Interviewer: Let's begin with one aspartate on the target, which sits in a helix just after a loop and draws contacts from a whole stretch of the binder. The target is the toxin RelE from Bacteroidota, the toxic half of a toxin-antitoxin pair, and the binder is a nanobody. Both are numbered sequentially along the chains shown here.

Target, RelE toxin: MKKQIEVALTDEADEFVEHLPPAVRKKIATAFEKTQAGHHGDWFKKLSSTEDLWEFRIDGPNHTYRLFAFWDSRGETETLVVCTHGLDKKTQKTPKADIAKAERIRRAYFS

Starting nanobody: EVQLVESGGGLVQAGGSLRLSCAASGFTFSLRPMTWYRQAPGKEREWVAAIFMSGRTEYADSVKGRFTISRDNSKNTVYLQMNSLKPEDTAVYYCNVGIIRSSGPRTDYWGQGTQVTVSS

A model of the two together, with the target as the first chain:
């Protein structure tokens, strides 16, 4: 039987989302809903330079927002997508510093 | 600051119904699962029901079919509809949210609780 996907946020990811414009928060919620429903698309993709990291990509009028994430499949009834932190940037390139930060948070989560 | 405030408890006869509410603030409510627990006198706090961001719900066996958890994201409120109440449902009911930390262990936040008393 297929496990339910649930999106969860760290305190840091939550703080990032709380300070975003209402329209962007709604787009994020929609992306989470689609991911939890098992849909695939451009809003949530694996980072090709990493083994374990994924990102939500949310476009606004003047900004591109990223939520870095990883999977936790250890649960019996659910699989989690855990968002580590967010990034508000104007470019398409994902900074190495944010990849390193997401990896550090992932390691702390599993330790 | 995370705050959870329960309300709606009271005294009710066996077979009756109550609806509990939990008003939440200090976090992005729509992006967090919410949970109800209860604690009877002299007993350990026990899990009752959970509702996830997807809308999926889970229930303890002792309340399944009688209790319904729901949420209203526009009001930052989670509810527990309790039907067919029994004396063993007598407890203080607590609302809970767990916050996953980027730098440490998960932190659970609790409301003050609301008393439910079911007389026979």
């Amino acid at each position: 039987m297929k496990k339910q996907i649930e999106v969860a946020l760290t305190d840091e990811a939550d703080e990032f989302v709380e300070h975003l414009p209402p329209a962007v928060r709604k787009k994020i919620a929609t992306a989470f809903e689609k991911t939890q429903a098992g849909h695939h698309g451009d809003w949530f993709k694996k980072l090709s330079s990493t083994e374990d990291l994924w990102e939500f990509r949310i476009d606004g009028p003047n900004h591109t927002y990223r939520l870095f994430a990883f999977w936790d499949s250890r649960g019996e009834t659910e699989t989690l997508v855990v968002c580590t932190h967010g990034l508000d940037k104007k470019t398409q390139k994902t900074p190495k510093a944010d990849i390193a930060k997401a990896e550090r948070i992932r390691r702390a989560y599993f330790s | 600051e995370v705050q959870l405030v329960e309300s709606g408890g009271g005294l009710v006869q066996a077979g009756g119904s109550l609806r509990l509410s939990c008003a939440a603030s200090g976090f992005t409510f729509s992006l967090r699962p919410m949970t109800w627990y209860r604690q009877a006198p002299g007993k350990e706090r026990e899990w009752v029901a959970a509702i996830f961001m997807s809308g999926r719900t889970e229930y303890a066996d002792s309340v399944k079919g009688r209790f319904t958890i729901s949420r209203d994201n526009s009001k930052n409120t989670v509810y527990l509809q309790m039907n067919s109440l029994k004396p063993e449902d007598t407890a203080v009911y607590y609302c809970n949210v767990g916050i996953i930390r980027s730098s440490g262990p998960r932190t659970d936040y609790w409301g003050q609780g609301t008393q439910v008393t079911v007389s026979s």

Designer: That aspartate is the toxin's Asp11. In the starting model, four neighbours in the binder's CDR3 meet it: Ile99 packs against it, Ile100 bonds to it backbone to backbone, Arg101 forms a salt bridge, and Ser102 hydrogen-bonds to it. CDR1 lies over the toxin's Asp14 and a greasy patch around Leu9 and Phe32, while CDR2 reaches the strand residues Gln4 and Glu6. Structures and outcomes alike are computed; no experiment has checked any of them.

Interviewer: Trial 1 pairs T28N with R32F, both in CDR1. In the baseline, the binder's Thr28 hydrogen-bonds to the toxin's Asp14. Its Arg32 has a salt bridge to Asp14 and hydrogen bonds to the backbone of Leu9 and Thr10. Are the mutations predicted to strengthen or weaken the complex?

Designer: They weaken it, by prediction, so the baseline stays as it is. The model places neither new side chain with confidence. Phenylalanine has no charge to offer Asp14, which may be part of the cost, but the pair can't be split.

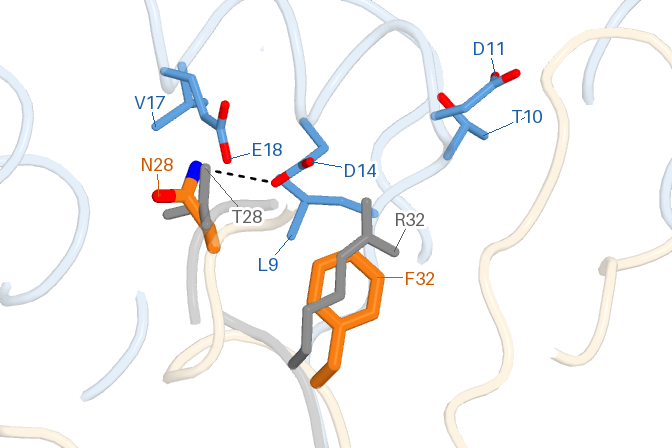
The T28N and R32F mutations, with old side chains gray, new ones orange, and the toxin's Leu9, Thr10, Asp11, Asp14, Val17 and Glu18 in blue. Only one of the repeated predictions is pictured each time, with dashes for its possible hydrogen bonds; the text counts only contacts that most of the models share.

Interviewer: Trial 2 joins P33R in CDR1 to S102T in CDR3. Pro33 has no steady contact with the toxin. Ser102 packs on Thr10 and Ile105 and hydrogen-bonds to Asp11 and Glu12. Is binding expected to be preserved?

Designer: No, the predicted binding is greatly reduced, and the baseline is unchanged. Neither new residue has a trustworthy position. S102T is a modest change, adding one methyl group, whereas P33R brings in a long charged chain. That makes P33R the likelier culprit, though this trial doesn't isolate it.

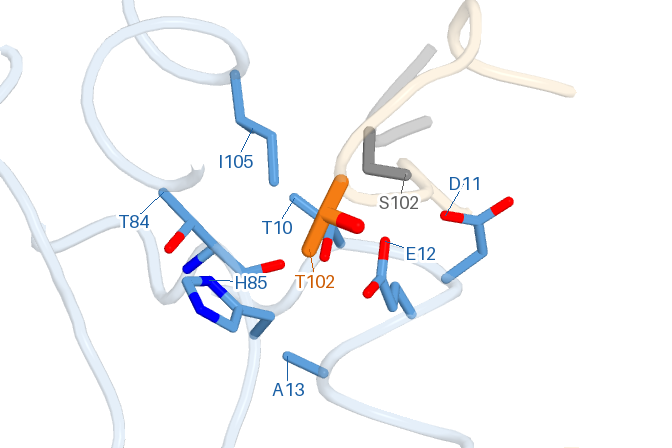
S102T laid onto the earlier design's pose, near the toxin's Thr10, Asp11, Glu12, Ala13, Thr84, His85 and Ile105.

Interviewer: Trial 3 combines G26E, at the start of CDR1, with S102G. Gly26 only grazes the toxin's Glu18, and Ser102 has the contacts you've just heard. Does the binder bind better in the model with both?

Designer: No, it's predicted to be far worse, so nothing carries forward. The new residues can't be placed reliably. Glutamate brings a negative charge towards Glu18, and glycine has no side chain to bond with Asp11 or Glu12. Either could plausibly hurt.

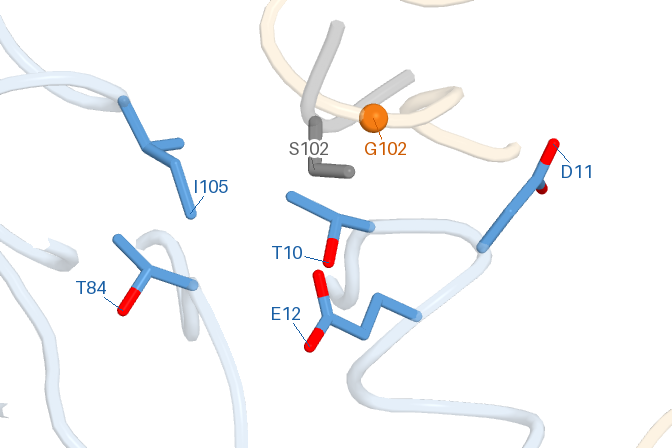
The S102G mutation beside the toxin's Thr10, Asp11, Glu12, Thr84 and Ile105.

Interviewer: Trial 4 is a single mutation, T28K. It replaces the small Thr28, with its hydrogen bonds to Asp14, by a long positive side chain. Is that predicted to strengthen or weaken the complex?

Designer: It does neither; the prediction is about level, and the baseline keeps Thr28. Lys28 packs on Asp14 and makes a salt bridge to the toxin's Glu15. Meanwhile Leu31 loses Phe32, and Arg32 loses its packing on Leu9 and Asp14. The new charge pairing probably offsets what is lost.

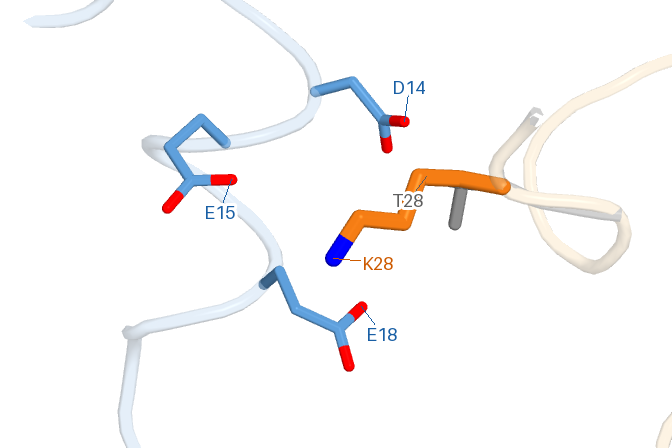
T28K, with the old binder laid onto the new pose, near the toxin's Asp14, Glu15 and Glu18.

Interviewer: Trial 5 brings S102T back, now with R32T. So Arg32 gives up its salt bridge to Asp14 and its bonds to the Leu9 and Thr10 backbone, while Ser102 gains a methyl group. Is predicted binding preserved?

Designer: Preserved and improved, according to the model, and both mutations join the baseline. Thr32 now only brushes Asp14. Thr102 packs on Thr10, Glu12 and Ile105 and keeps its backbone hydrogen bond to Asp11. Met53 lets go of Val7. The extra methyl may help the packing, but the two changes aren't separated. The result does show that S102T isn't ruinous in itself.

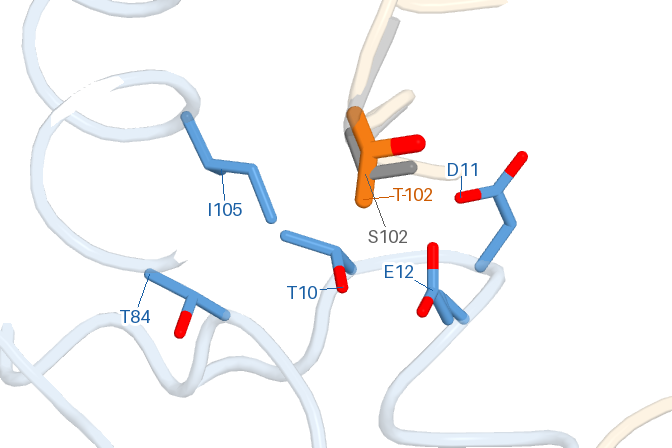
The S102T mutation among the toxin's Thr10, Asp11, Glu12, Thr84 and Ile105.

Interviewer: Trial 6 moves to CDR2 with F52Y. Phe52 packs on the toxin's Glu6, and tyrosine is the same ring plus a hydroxyl. Does the model favor it?

Designer: No, it comes out about the same, so Phe52 stays. Tyr52 packs on Glu6 just as phenylalanine does. The shared aromatic ring probably does the work, with the hydroxyl adding no listed contact.

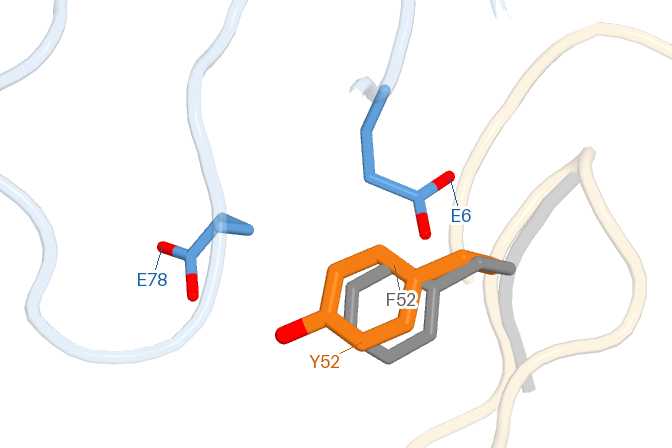
The F52Y mutation facing the toxin's Glu6 and Glu78.

Interviewer: Trial 7 changes M53W in CDR2 and R101L in CDR3. Met53 now packs on the toxin's Ala29 and Phe32, and Arg101 holds its salt bridge to Asp11. Do these strengthen or weaken the modelled complex?

Designer: They weaken it severely, by prediction, and the baseline stands. The model is unsure where either new side chain goes. Leucine can't form a salt bridge with Asp11, so that loss is a reasonable suspect, but the bulky tryptophan may contribute too.

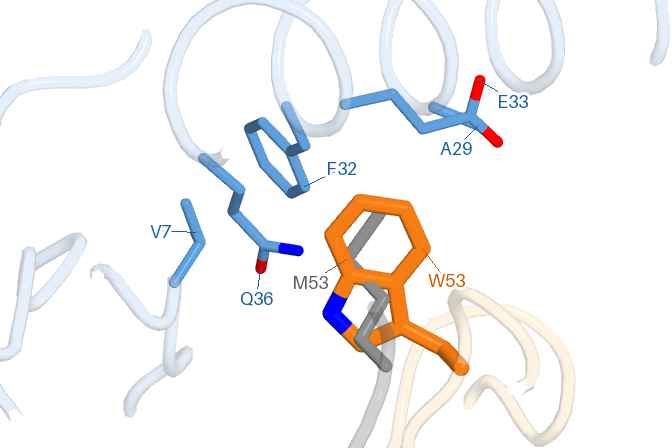
The M53W mutation near the toxin's Val7, Ala29, Phe32, Glu33 and Gln36.

Interviewer: Trial 8 tries a smaller aromatic at the same place, M53F, along with T102S, which restores the original serine. Thr102 currently packs on Thr10, Glu12 and Ile105. Is predicted binding preserved?

Designer: No, it's reduced, and both mutations are dropped. Phe53 keeps Phe32, loses Ala29 and picks up Glu33 and Gln36. Ser102 regains hydrogen bonds to Asp11 and Glu12 but no longer packs on Glu12. So more hydrogen bonds don't guarantee a better prediction. Serine's missing methyl may matter, though M53F could equally be responsible.

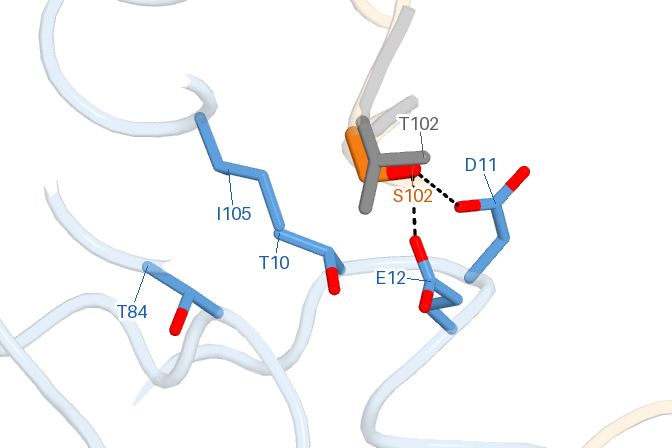
The T102S mutation beside the toxin's Thr10, Asp11, Glu12, Thr84 and Ile105.

Interviewer: Trial 9 is F27H alone, at the edge of CDR1. Phe27 makes only slight contact with the toxin's Asp14 and Glu18. Does the binder do better in the model with histidine?

Designer: No, worse, so Phe27 remains. His27 packs on Asp11, and there are gains elsewhere: Ser30 bonds to Glu18, Met53 reaches Val7, and Ile100 reaches Val82. But Thr28 loses its hydrogen bonds to Asp14, and Leu31 loses Ala29. Those losses probably outweigh the gains.

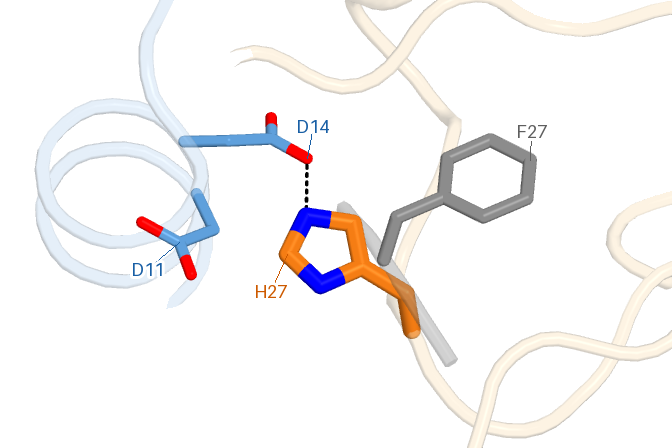
F27H, with the old binder laid onto the new pose, near the toxin's Asp11 and Asp14.

Interviewer: Trial 10 has two CDR2 mutations, R56G and E58K. Arg56 packs on the toxin's Gln4 and makes a salt bridge to Glu6, whereas Glu58 just skims Thr77. Stronger or weaker, by prediction?

Designer: Much weaker, and the baseline is untouched. Neither replacement is confidently positioned. Glycine cannot replace Arg56's charge opposite Glu6, which is the plainest explanation. What E58K contributes is unknown.

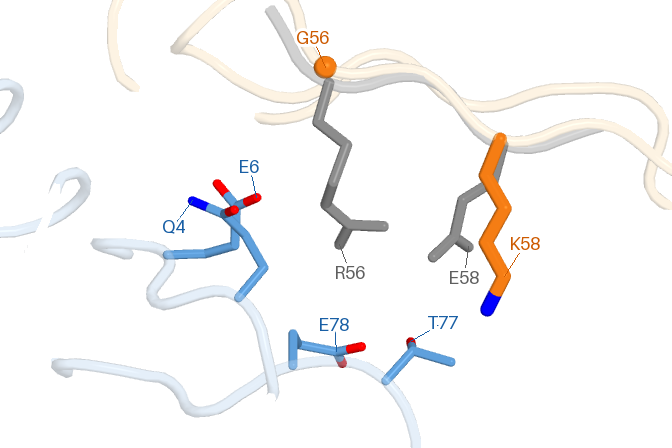
R56G and E58K laid onto the earlier design's pose, by the toxin's Gln4, Glu6, Thr77 and Glu78.

Interviewer: Trial 11 cuts down two side chains: F52G in CDR2, which loses the ring on Glu6, and I99S in CDR3, where isoleucine packs on Asp11. Does the predicted binding survive?

Designer: No, it's sharply reduced, and both original residues stay. The model can't settle the new side chains. Both mutations remove nonpolar bulk from the interface, which likely costs packing, but the share of each is unclear.

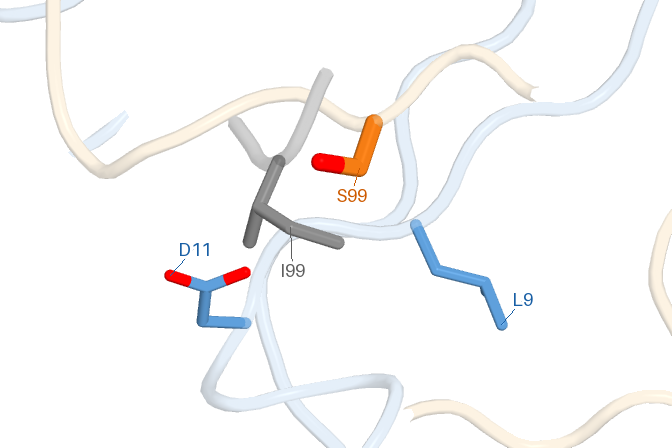
The I99S mutation near the toxin's Leu9 and Asp11.

Interviewer: Trial 12 is S54D in CDR2. Ser54 has only light contact with the toxin's Glu6 and Gln36, and this puts a negative charge in its place. Is the binder predicted to bind better?

Designer: Yes, far better, and S54D joins the baseline. Yet Asp54 itself only lightly touches Gln36, and the one listed gain is Ile100 packing on Val82. The contacts don't explain so large an effect. With Glu6 nearby, charge alone would have suggested caution.

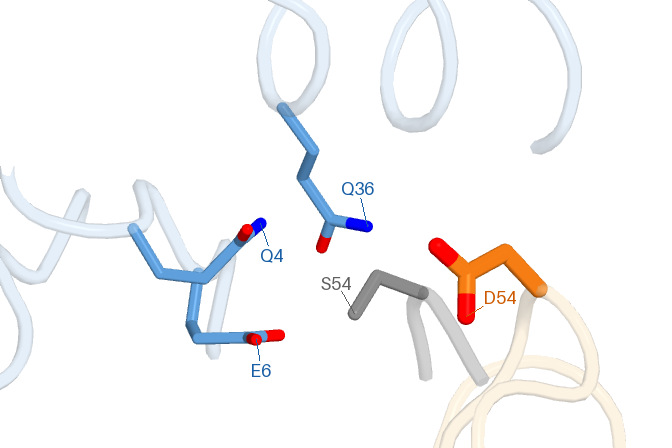
The S54D mutation near the toxin's Gln4, Glu6 and Gln36.

Interviewer: Trial 13 returns arginine to CDR1 with T32R and adds I100N in CDR3. Thr32 barely meets Asp14, while Ile100 packs on Thr10, Val82 and Tyr109 and bonds to Asp11 through its backbone. Does this strengthen or weaken the modelled complex?

Designer: It weakens it drastically, by prediction, so neither is kept. Both new side chains lack a dependable position. Asparagine is polar where isoleucine packs on Val82 and Tyr109, a probable poor match. T32R may also play a part.

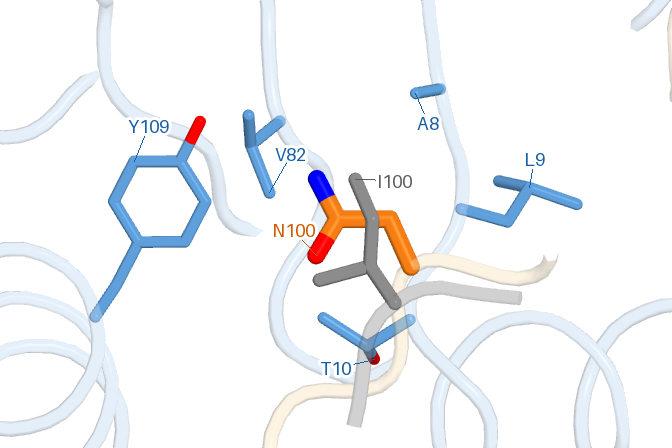
I100N laid onto the earlier design's pose, near the toxin's Ala8, Leu9, Thr10, Val82 and Tyr109.

Interviewer: Trial 14 makes CDR1 greasier with T28I and T32W. Thr28 hydrogen-bonds to Asp14 with both its backbone and its side chain, and Thr32 lightly touches the same aspartate. Is predicted binding preserved?

Designer: No, it's heavily reduced, and both threonines stay. The new residues have no reliable placement. Isoleucine's side chain can't hydrogen-bond to Asp14, a likely cost, though the large tryptophan is just as open to suspicion.

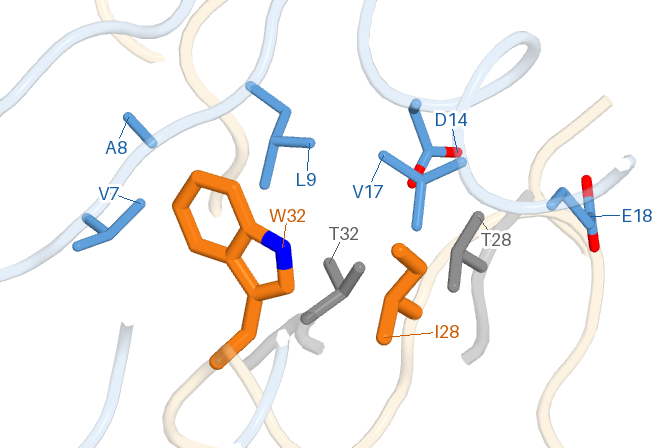
The T28I and T32W mutations near the toxin's Val7, Ala8, Leu9, Asp14, Val17 and Glu18.

Interviewer: Trial 15 pairs R56Y in CDR2 with I99L in CDR3. Arg56 has its salt bridge to Glu6 and its packing on Gln4; Ile99 packs on Asp11. Does the model prefer the new pair?

Designer: No, it's far worse, and the baseline holds. Again the new side chains aren't confidently placed. Tyrosine lacks the positive charge that pairs with Glu6, which may be the larger loss, since leucine is as nonpolar as isoleucine. Still, I99L isn't cleared.

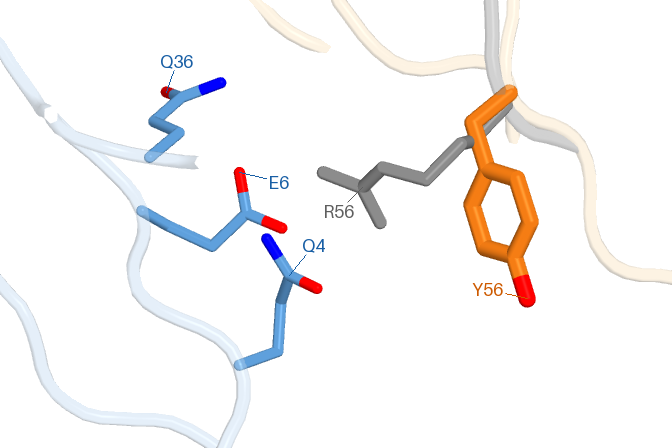
R56Y laid onto the earlier design's pose, near the toxin's Gln4, Glu6 and Gln36.

Interviewer: Trial 16 repeats M53F, now with T102G. Met53 packs on Ala29 and Phe32. Thr102 packs on Thr10, Glu12 and Ile105 and hydrogen-bonds to Asp11. Stronger or weaker?

Designer: Far weaker in the prediction, so both are rejected. Phe53 again trades Ala29 for Glu33 and Gln36. Gly102 keeps only its backbone bond to Asp11. Arg56 also loses its packing on Gln4, and Arg101 its packing on Asp11. Having no side chain at 102 probably hurts, but M53F is in the mix.

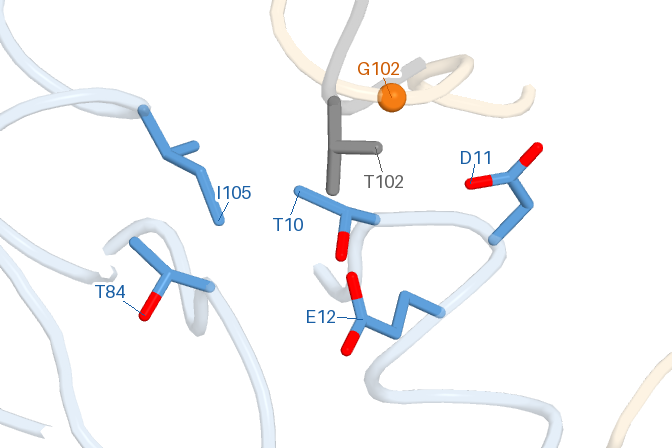
The T102G mutation beside the toxin's Thr10, Asp11, Glu12, Thr84 and Ile105.

Interviewer: Trial 17 tests position 102 by itself, with T102H. It swaps threonine, and the same contacts, for a larger aromatic ring. Is predicted binding preserved?

Designer: No, it's greatly reduced, and Thr102 stays. This time the loss belongs to one mutation. His102 has no confident position, perhaps because its ring is too big for the space threonine fills.

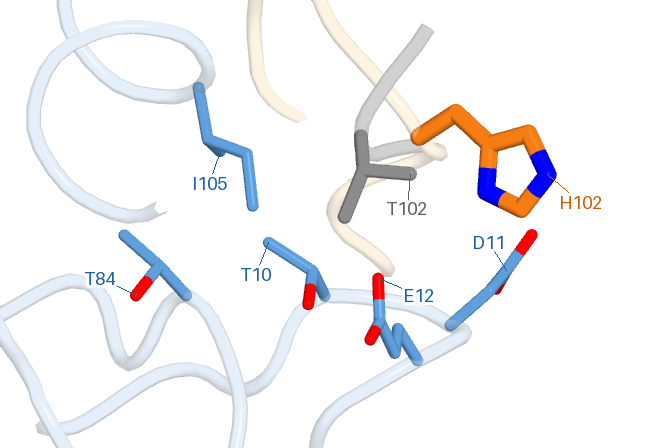
The T102H mutation near the toxin's Thr10, Asp11, Glu12, Thr84 and Ile105.

Interviewer: So where does the baseline end up?

Designer: The best design is the one from trial 12: the starting nanobody plus R32T, S102T and S54D. It's predicted to be far better than the start, with a confidently modelled interface.

Final nanobody: EVQLVESGGGLVQAGGSLRLSCAASGFTFSLTPMTWYRQAPGKEREWVAAIFMDGRTEYADSVKGRFTISRDNSKNTVYLQMNSLKPEDTAVYYCNVGIIRTSGPRTDYWGQGTQVTVSS

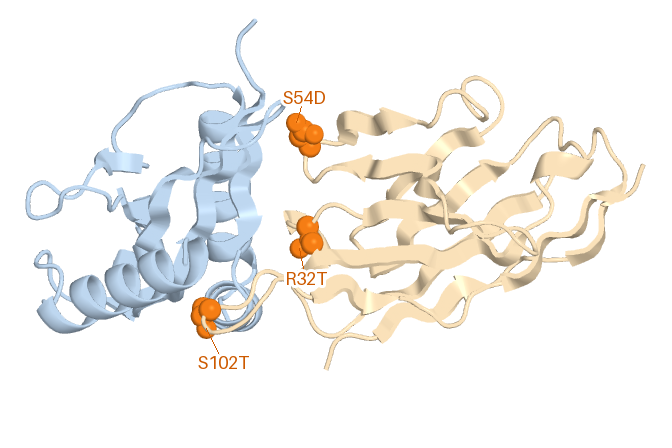
The whole final complex, with the toxin pale blue, the binder pale orange, and the side chains that differ from the start shown as orange spheres.

Interviewer: What does this target want from a binder?

Designer: The predictions favor a CDR3 that gathers around the toxin's Asp11. Position 102 wants a small side chain that can both pack and hydrogen-bond. Threonine is the best supported; histidine alone is far worse, and glycine and serine appear only in losing pairs. Position 101 seems to want arginine's positive charge, and 99 and 100 seem to want isoleucine, though their replacements were all tried in pairs.

In CDR2, keep an aromatic residue at 52, where phenylalanine and tyrosine come out level. Arginine at 56 suits Glu6; glycine and tyrosine there both sit in losing pairs. Methionine at 53 looks safer than phenylalanine or tryptophan, with the same caveat. Aspartate at 54 is the clearest single gain and the least explained, so it's a result to use, not a rule about charge.

In CDR1, threonine at 28 bonds well to Asp14. Lysine is tolerated there, at least in the starting design, while asparagine and isoleucine appear only in losing pairs. Phenylalanine at 27 is better left alone. At 32, threonine belongs to the winning pair, and the larger phenylalanine, tryptophan and returning arginine all sit in losing ones.

The things to avoid are bulk at 102, losing the positive charges opposite Asp11 and Glu6, and polar replacements for the CDR3 isoleucines. Only the first of those rests on a mutation tested alone.